Researcher: The target is a MarR family winged helix-turn-helix transcriptional regulator from Actinomycetes.

Target sequence: MTGDGAVDAAAKAQELRVAIGRVARRMRQIYAMHDGTGPSFTEVAILVHLAREGPTSPTQLAGRERVTTQAIAAVIRELESRKLVRRAPHPGDGRRTVITITPAGRAVIGDRELAVMSGLVRALEDAFNVTERRRLETVTPLLNRLADMM

Starting minibinder: SKRIEEIYEKLNDEQKEQLEDAVKMLEKVYKQNGGKITYMQVELAYEVNFGDFSGLSKEQKEEIIEALYEEFQ

The predicted pose of the binder on its target:
């Protein structure tokens, strides 16, 4: 490969990296800022943590979120009032509590995942013609192969 | 504000776009949160908008988060 060829390949790889990153960023933004009647930005972060890591004590949540136990208690009460979380006795110490996500809380996460999918579908329908959508369909397995080989 | 501007000038074009998006997100959160922004909200906005491979060092990430937090105080 000549010097010009190597520079061209690096430039194209950079363009691809940036384009992929921009799409991924838009999806994260839709997820984080879904405008439905769902919980606030902070409340969603707590729900995502609970869904991923499981039952967590209020003290652990306060430490993780860099807030006082009083501040985290207010957020937990709001989530609990909406039935998105519940309190349960700590399995090893019944005087302590843990916070657990509920099925309604998981539904909030699912709605945000659906919002991301809907946004992608709408963009494809509104901004792309049939030929362009077909081209994107052929690109998907190539992106998967790229991910496997990296 | 001066700190954010100094950081912005040093960023590449994609990082500038990422920072601009983070600010817009925090402005919306600020209005929704009664004119308050917590450190945790800034960290989340950074993660959403810069992602895992922004090309920024750990030190640069921390500097941006701190500057964003200051911007909304």
């Amino acid at each position: 490969m000549t010097g010009d060829g190597a520079v061209d390949a690096a430039a194209k790889a950079q363009e691809l990296r940036v384009a992929i990153g921009r799409v991924a960023r838009r999806m994260r933004q839709i997820y984080a800022m879904h405008d439905g009647t769902g919980p606030s930005f902070t409340e969603v972060a707590i729900l995502v943590h609970l869904a991923r890591e499981g039952p967590t004590s209020p003290t652990q949540l306060a430490g993780r979120e860099r807030v006082t136990t009083q501040a985290i208690a207010a957020v937990i009460r709001e989530l609990e009032s909406r039935k998105l979380v519940r309190r349960a006795p700590h399995p090893g110490d019944g005087r302590r509590t843990v916070i657990t996500i509920t099925p309604a809380g998981r539904a909030v996460i699912g709605d945000r995942e659906l919002a991301v999918m809907s946004g992608l579908v709408r963009a494809l329908e509104d901004a792309f013609n049939v030929t362009e959508r077909r081209r994107l369909e052929t690109v998907t397995p190539l992106l998967n192969r790229l991910a496997d080989m990296m | 504000s001066k700190r954010i501007e100094e950081i912005y000038e040093k960023l590449n074009d994609e990082q500038k776009e990422q920072l601009e998006d983070a600010v817009k997100m925090l402005e919306k959160v600020y209005k929704q949160n009664g004119g308050k922004i917590t450190y945790m909200q800034v960290e989340l906005a950074y993660e959403v908008n810069f992602g895992d491979f922004s090309g920024l060092s750990k030190e640069q990430k921390e500097e941006i988060i701190e500057a964003l937090y200051e911007e909304f105080q």

Modeller: All structures and outcomes here are computed, and none has been checked by experiment.

Researcher: What does M40K do, in the binder's third helix?

Modeller: It is predicted to leave binding about the same. Met40 lies against the target's Thr42, whereas the lysine rests on its Glu65, and the binder's Leu44 loses touch with target Ala45. The gain and losses may cancel. The starting sequence remains the working design.

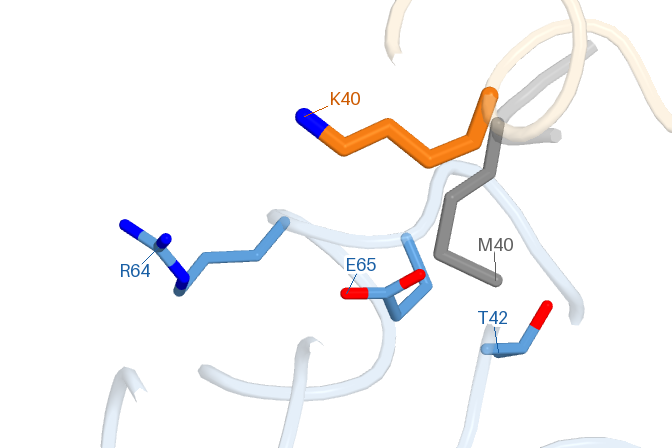
M40K, with the old side chain in gray, the new one in orange, and target Thr42, Arg64 and Glu65 in blue. Dashes in these pictures mark polar contacts in a single prediction; the text counts only contacts that most of the models share.

Researcher: What about E17D/Q18Y/E47W?

Modeller: This mutant is predicted to weaken binding. Glu17, in the second helix, forms salt bridges with target Arg22, Arg25 and Arg26. The shorter aspartate keeps only a backbone hydrogen bond to Arg25. Tyr18 lies against Arg25 as the glutamine does, and Trp47 adds contact with target Arg28 and Arg52, but the binder shifts. The lost charge pairing may outweigh the new packing.

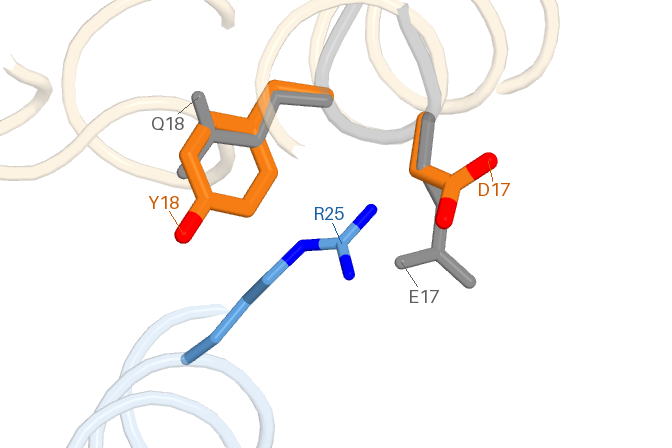
E17D and Q18Y near target Arg25, with the old binder laid onto the new pose.

Researcher: And A45R/F53L?

Modeller: Binding is predicted to weaken sharply, and the binder cannot be placed reliably. Its Ala45 only grazes target Phe41, and Phe53, in a loop, hardly reaches target Arg17. Such light contacts don't explain the drop, though either mutation might disturb the binder's own fold.

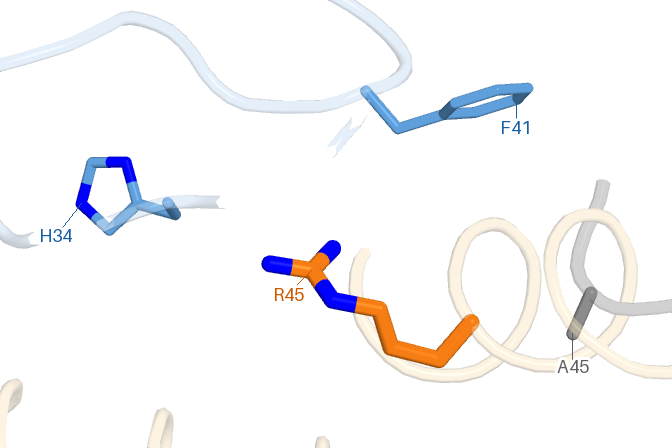
A45R beside target His34 and Phe41.

Researcher: How does M40E/L44E fare?

Modeller: The prediction is weaker binding. Glu40 gives up the methionine's contact with target Thr42. Glu44 hydrogen-bonds to that threonine and still meets target Phe41, but loses the leucine's contact with target Ala45. Carboxylates are costly to bury, so the pair probably suits this largely nonpolar patch poorly.

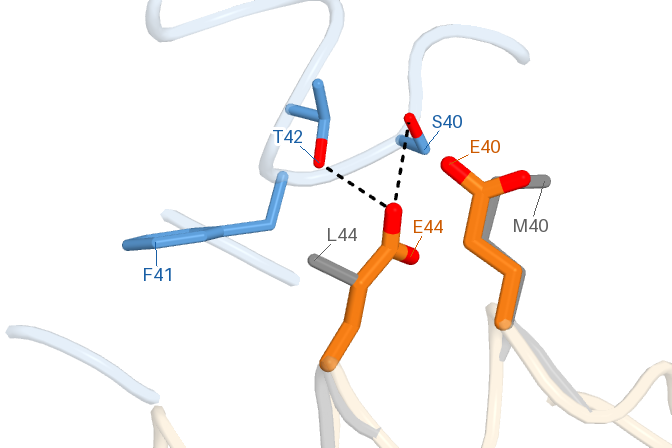
L44E and M40E near target Ser40, Phe41 and Thr42, with the old binder laid onto the new pose.

Researcher: What happens with E14D/A45L/F50L?

Modeller: Together they are predicted to weaken binding. All three positions scarcely meet the target, before or after. Elsewhere, the binder's Met25 and Val29 lose their packing on target Phe41 and Met33, respectively, which suggests an indirect effect on how the second helix sits.

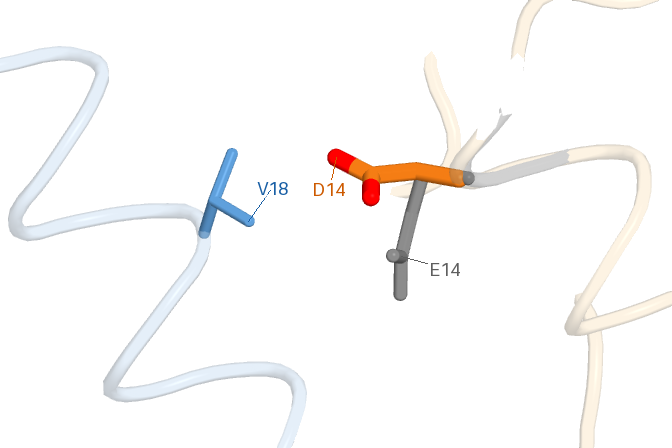
E14D near target Val18, with the old binder laid onto the new pose.

Researcher: And Q41E/L44F, both in the third helix?

Modeller: This pair is predicted to strengthen binding, and it becomes the working design. Leu44 touches target Phe41 and Ala45, while the larger phenylalanine also reaches target Ala32 and Val44. Glu41 packs against target Phe41 and Thr42, which the glutamine only brushes, and hydrogen-bonds to the threonine. A better-filled hydrophobic patch and a new polar contact could both contribute.

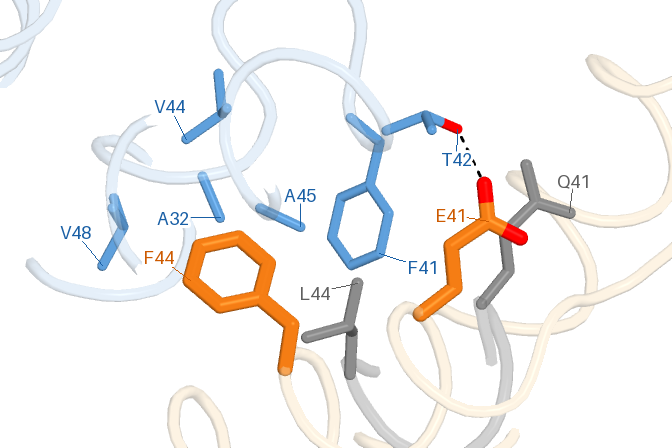
L44F and Q41E with target Ala32, Phe41, Thr42, Val44, Ala45 and Val48.

Researcher: What does E17M/V29F do to that design?

Modeller: It is predicted to weaken binding greatly. The uncharged methionine cannot keep Glu17's salt bridges to target Arg22 and Arg25. Val29 sits against target Met33 and Phe41, whereas the bulkier phenylalanine meets only Phe41. Either loss could be responsible.

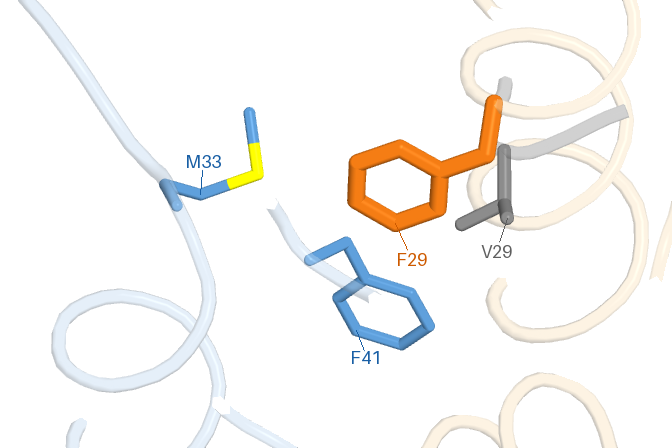
V29F beside target Met33 and Phe41.

Researcher: How about V29L/V48A/E66H?

Modeller: Weaker binding is predicted. Leu29 keeps the valine's partners. The binder's Ala48 holds on to target Arg28 but, being smaller than valine, no longer reaches target Gln29 and Ala32. His66, in the fourth helix, drops the glutamate's salt bridge to target Arg66. Those losses look the likelier causes.

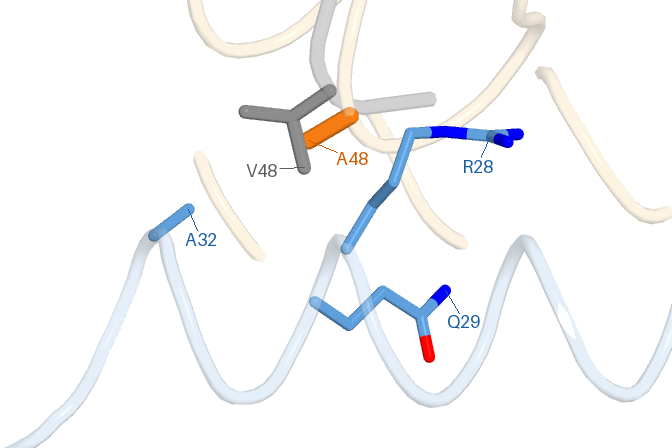
V48A with target Arg28, Gln29 and Ala32.

Researcher: And E17P/Y39H/E47L?

Modeller: These are predicted to weaken binding. Proline removes Glu17's salt bridges and may strain the helix, while leucine removes Glu47's bridge to target Arg52. His39 hydrogen-bonds to target Arg66 but lacks the tyrosine's packing on target Glu65. Taking acids away from an arginine-rich surface plausibly hurts.

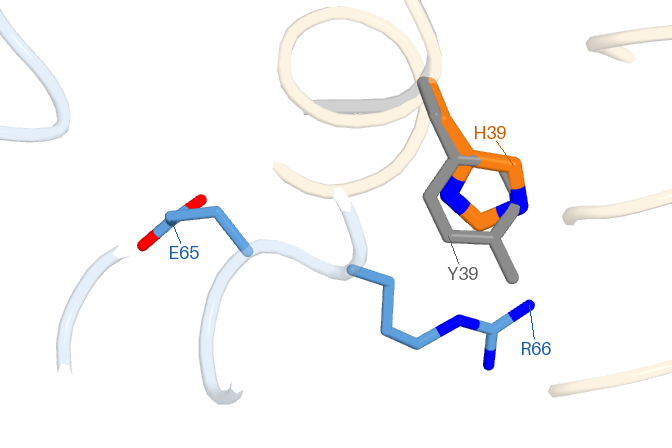
Y39H near target Glu65 and Arg66, with the old binder laid onto the new pose.

Researcher: What about E43K alone?

Modeller: Predicted binding hardly changes, and the working design stays. Glu43, in the third helix, makes only glancing contact with target Arg64. The lysine puts a like charge nearby, but flexible side chains at the rim can presumably tolerate that.

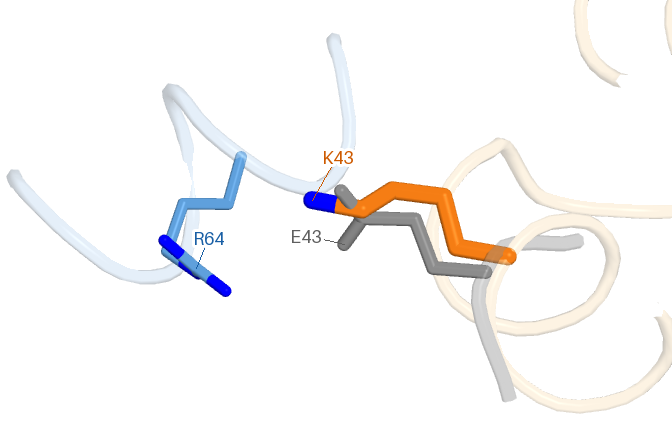
E43K near target Arg64.

Researcher: And M40F alone?

Modeller: It is predicted to strengthen binding and is carried forward. By now Met40 lies against target Ala45, Ile46 and Glu65. Phenylalanine gives up Glu65, keeps the other two, and adds target His49, Leu61 and Ile72. The broad ring seems to fill this mostly hydrophobic pocket better than methionine does, whereas lysine brings no gain in the starting design.

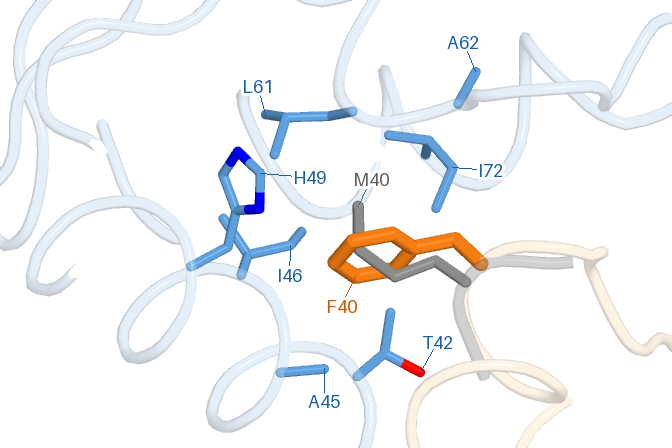
M40F among target Thr42, Ala45, Ile46, His49, Leu61, Ala62 and Ile72.

Researcher: What comes of I4V/Q18E?

Modeller: Binding is predicted to stay much as it is, so neither is kept. Position 4, in the first helix, has no lasting target contact with either residue. Glu18 rests on target Arg25 just as the glutamine does, without forming a salt bridge.

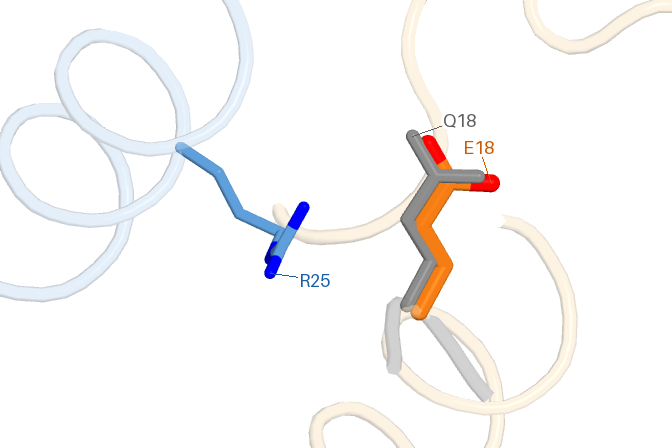
Q18E beside target Arg25.

Researcher: How does E14Q/A45Q/V48I do?

Modeller: It is predicted to weaken binding severely, leaving no dependable pose. Glutamine removes the charge behind Glu14's salt bridge to target Arg17. The other mutations add bulk where the binder's Ala45 skims target Phe41 and its Val48 fits against target Arg28, Gln29 and Ala32. Crowding is possible, but the cause cannot be singled out.

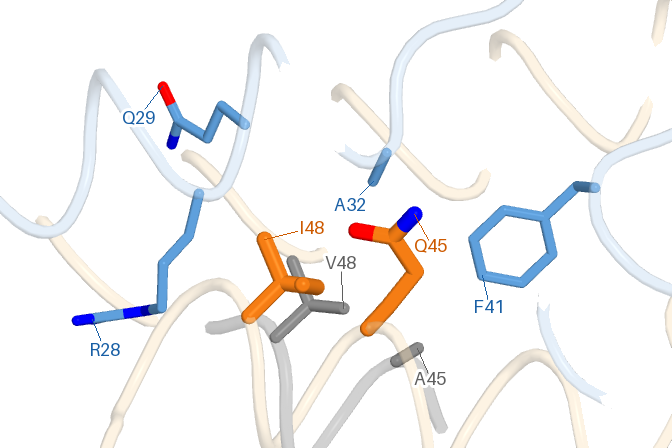
V48I and A45Q with target Arg28, Gln29, Ala32 and Phe41.

Researcher: And E14L/M25K/V29M, all in the second helix?

Modeller: Much weaker binding is predicted, again with no trustworthy placement. Leucine cannot pair with target Arg17. Met25 and Val29 together cover target Met33 and Phe41, so lysine would bring a charge onto a greasy surface, and the longer Met29 might fit differently.

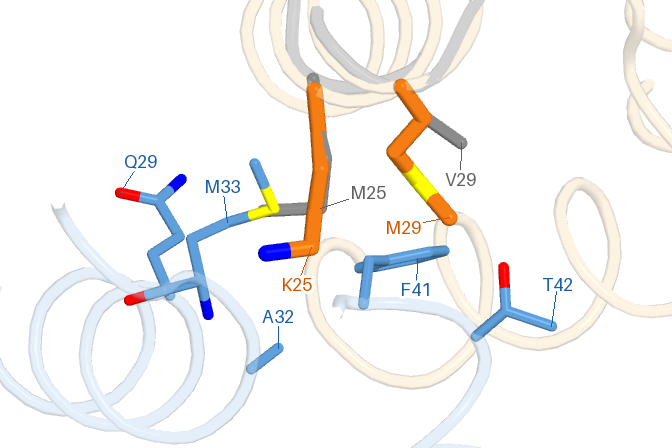
M25K and V29M near target Gln29, Ala32, Met33, Phe41 and Thr42, with the mutant laid onto the earlier design's pose.

Researcher: What about N49D/G51L/E62D?

Modeller: This mutant is predicted to weaken binding markedly. Asp49 keeps the asparagine's hydrogen bond to target Gln29 and adds a backbone one to target Arg25. Leu51 gains packing on target Gly21 and Arg25, and position 62 has little contact to lose. The contacts don't account for the result, though the binder's loop may need glycine's flexibility.

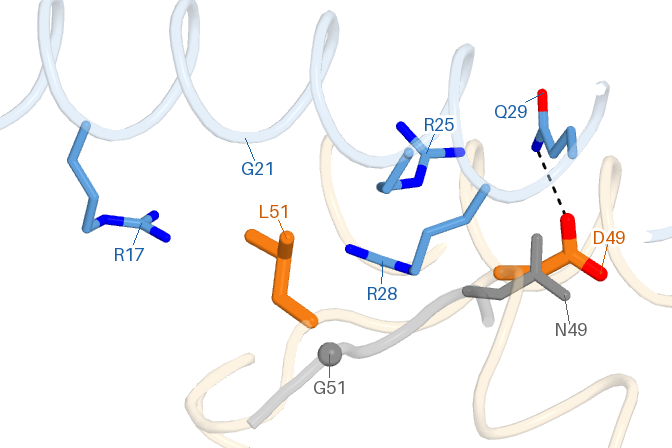
N49D and G51L with target Arg17, Gly21, Arg25, Arg28 and Gln29.

Researcher: And I4V/Y39R/E71K?

Modeller: The three are predicted to strengthen binding, giving a new working design. Tyr39, in the third helix, hydrogen-bonds to target Arg64 and packs against it and Glu65, yet the arginine merely brushes target Thr68. Positions 4 and 71 make no persistent contact before or after. The contacts leave the gain unexplained, and no single mutation can take the credit.

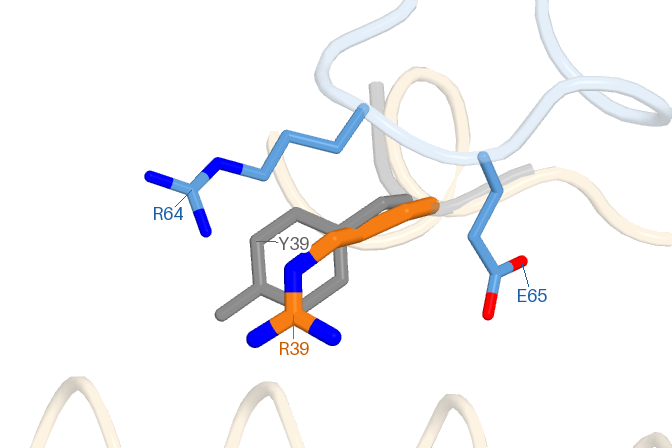
Y39R near target Arg64 and Glu65.

Researcher: What does Q32F do, in the second helix?

Modeller: On its own it is predicted to weaken binding substantially. Gln32 just skims target Met33, and the phenylalanine just skims target Ser40, while the binder's Phe44 loses contact with target Val44. The ring finds no pocket and may unsettle the neighbouring packing, although that is a small change for so large a drop.

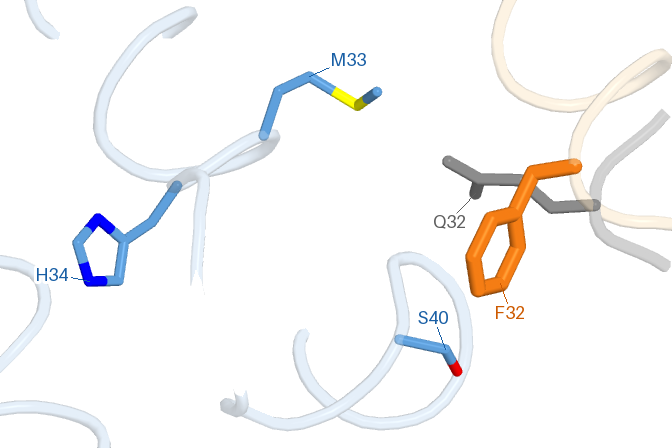
Q32F near target Met33, His34 and Ser40.

Researcher: How about E17Q/T38L?

Modeller: The pair is predicted to weaken binding heavily. The binder adopts a different pose, with Gln17 making none of the glutamate's salt bridges. Thr38, in a loop, rests on target Thr68, but the leucine ends up against target Arg122. Losing either original contact might help dislodge the binder.

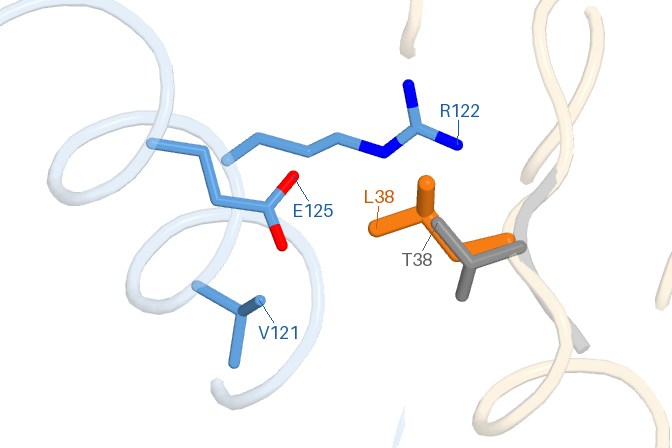
T38L near target Val121, Arg122 and Glu125, with the old binder laid onto the new pose.

Researcher: And M25I/A45I/F50Y?

Modeller: Here binding is predicted to weaken a great deal. Ile25 keeps target Gln29 and Met33 but loses the methionine's reach to Phe41, which Ile45 now touches. Tyr50 has no stable partner. The binder's Thr38, Phe44 and Tyr69 also lose contacts, so the branched side chains may alter how the helices sit.

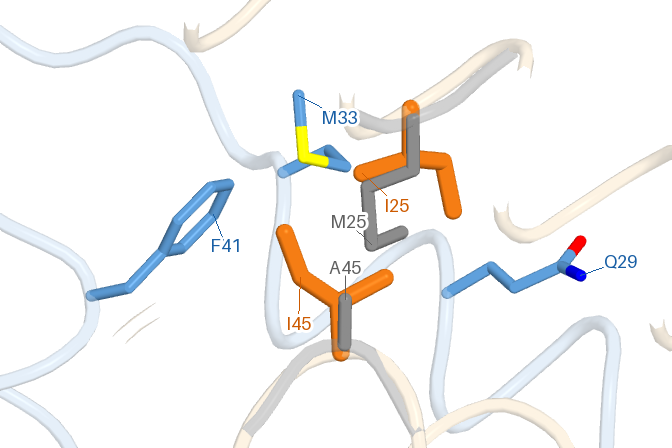
M25I and A45I near target Gln29, Met33 and Phe41, with the old binder laid onto the new pose.

Researcher: Which design comes out best overall?

Modeller: The one carrying I4V/Y39R/M40F/Q41E/L44F/E71K. It is predicted to bind far more strongly than the start, with a confidently modelled interface.

Its sequence: SKRVEEIYEKLNDEQKEQLEDAVKMLEKVYKQNGGKITRFEVEFAYEVNFGDFSGLSKEQKEEIIEALYEKFQ

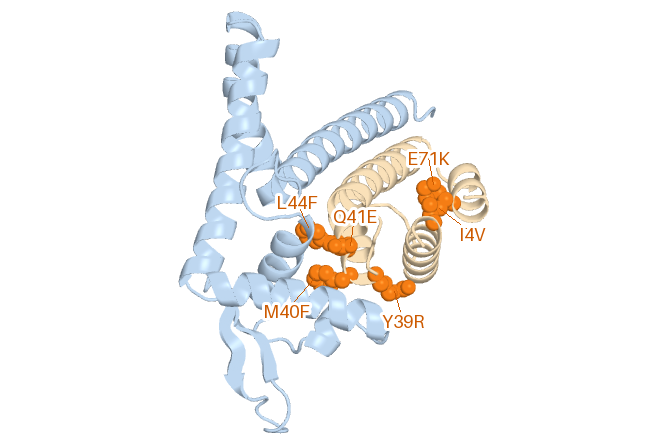
The final complex, with the target in pale blue, the binder in pale orange and side chains that differ from the start as orange spheres.

Researcher: What does this target want from a binder?

Modeller: The predictions favor aromatic rings on the third helix: Phe40 against target Ile46, Leu61 and Ile72, the best-isolated gain, and Phe44 against target Ala32, Phe41 and Val44. Beside them, the binder's Glu41 hydrogen-bonds to target Thr42, its Val48 fits against target Arg28, Gln29 and Ala32, and Asn49 hydrogen-bonds to that glutamine.

On the second helix, they favor acids at 14, 17 and 21, facing target Arg17, Arg22 and Arg25, with nonpolar Met25 and Val29 covering target Met33 and Phe41.

They disfavor phenylalanine at binder position 32. Replacing Glu17, enlarging the binder's Ala45, putting acids at both 40 and 44, or adding charge at 25 also looks best avoided, though that evidence comes only from combined mutations.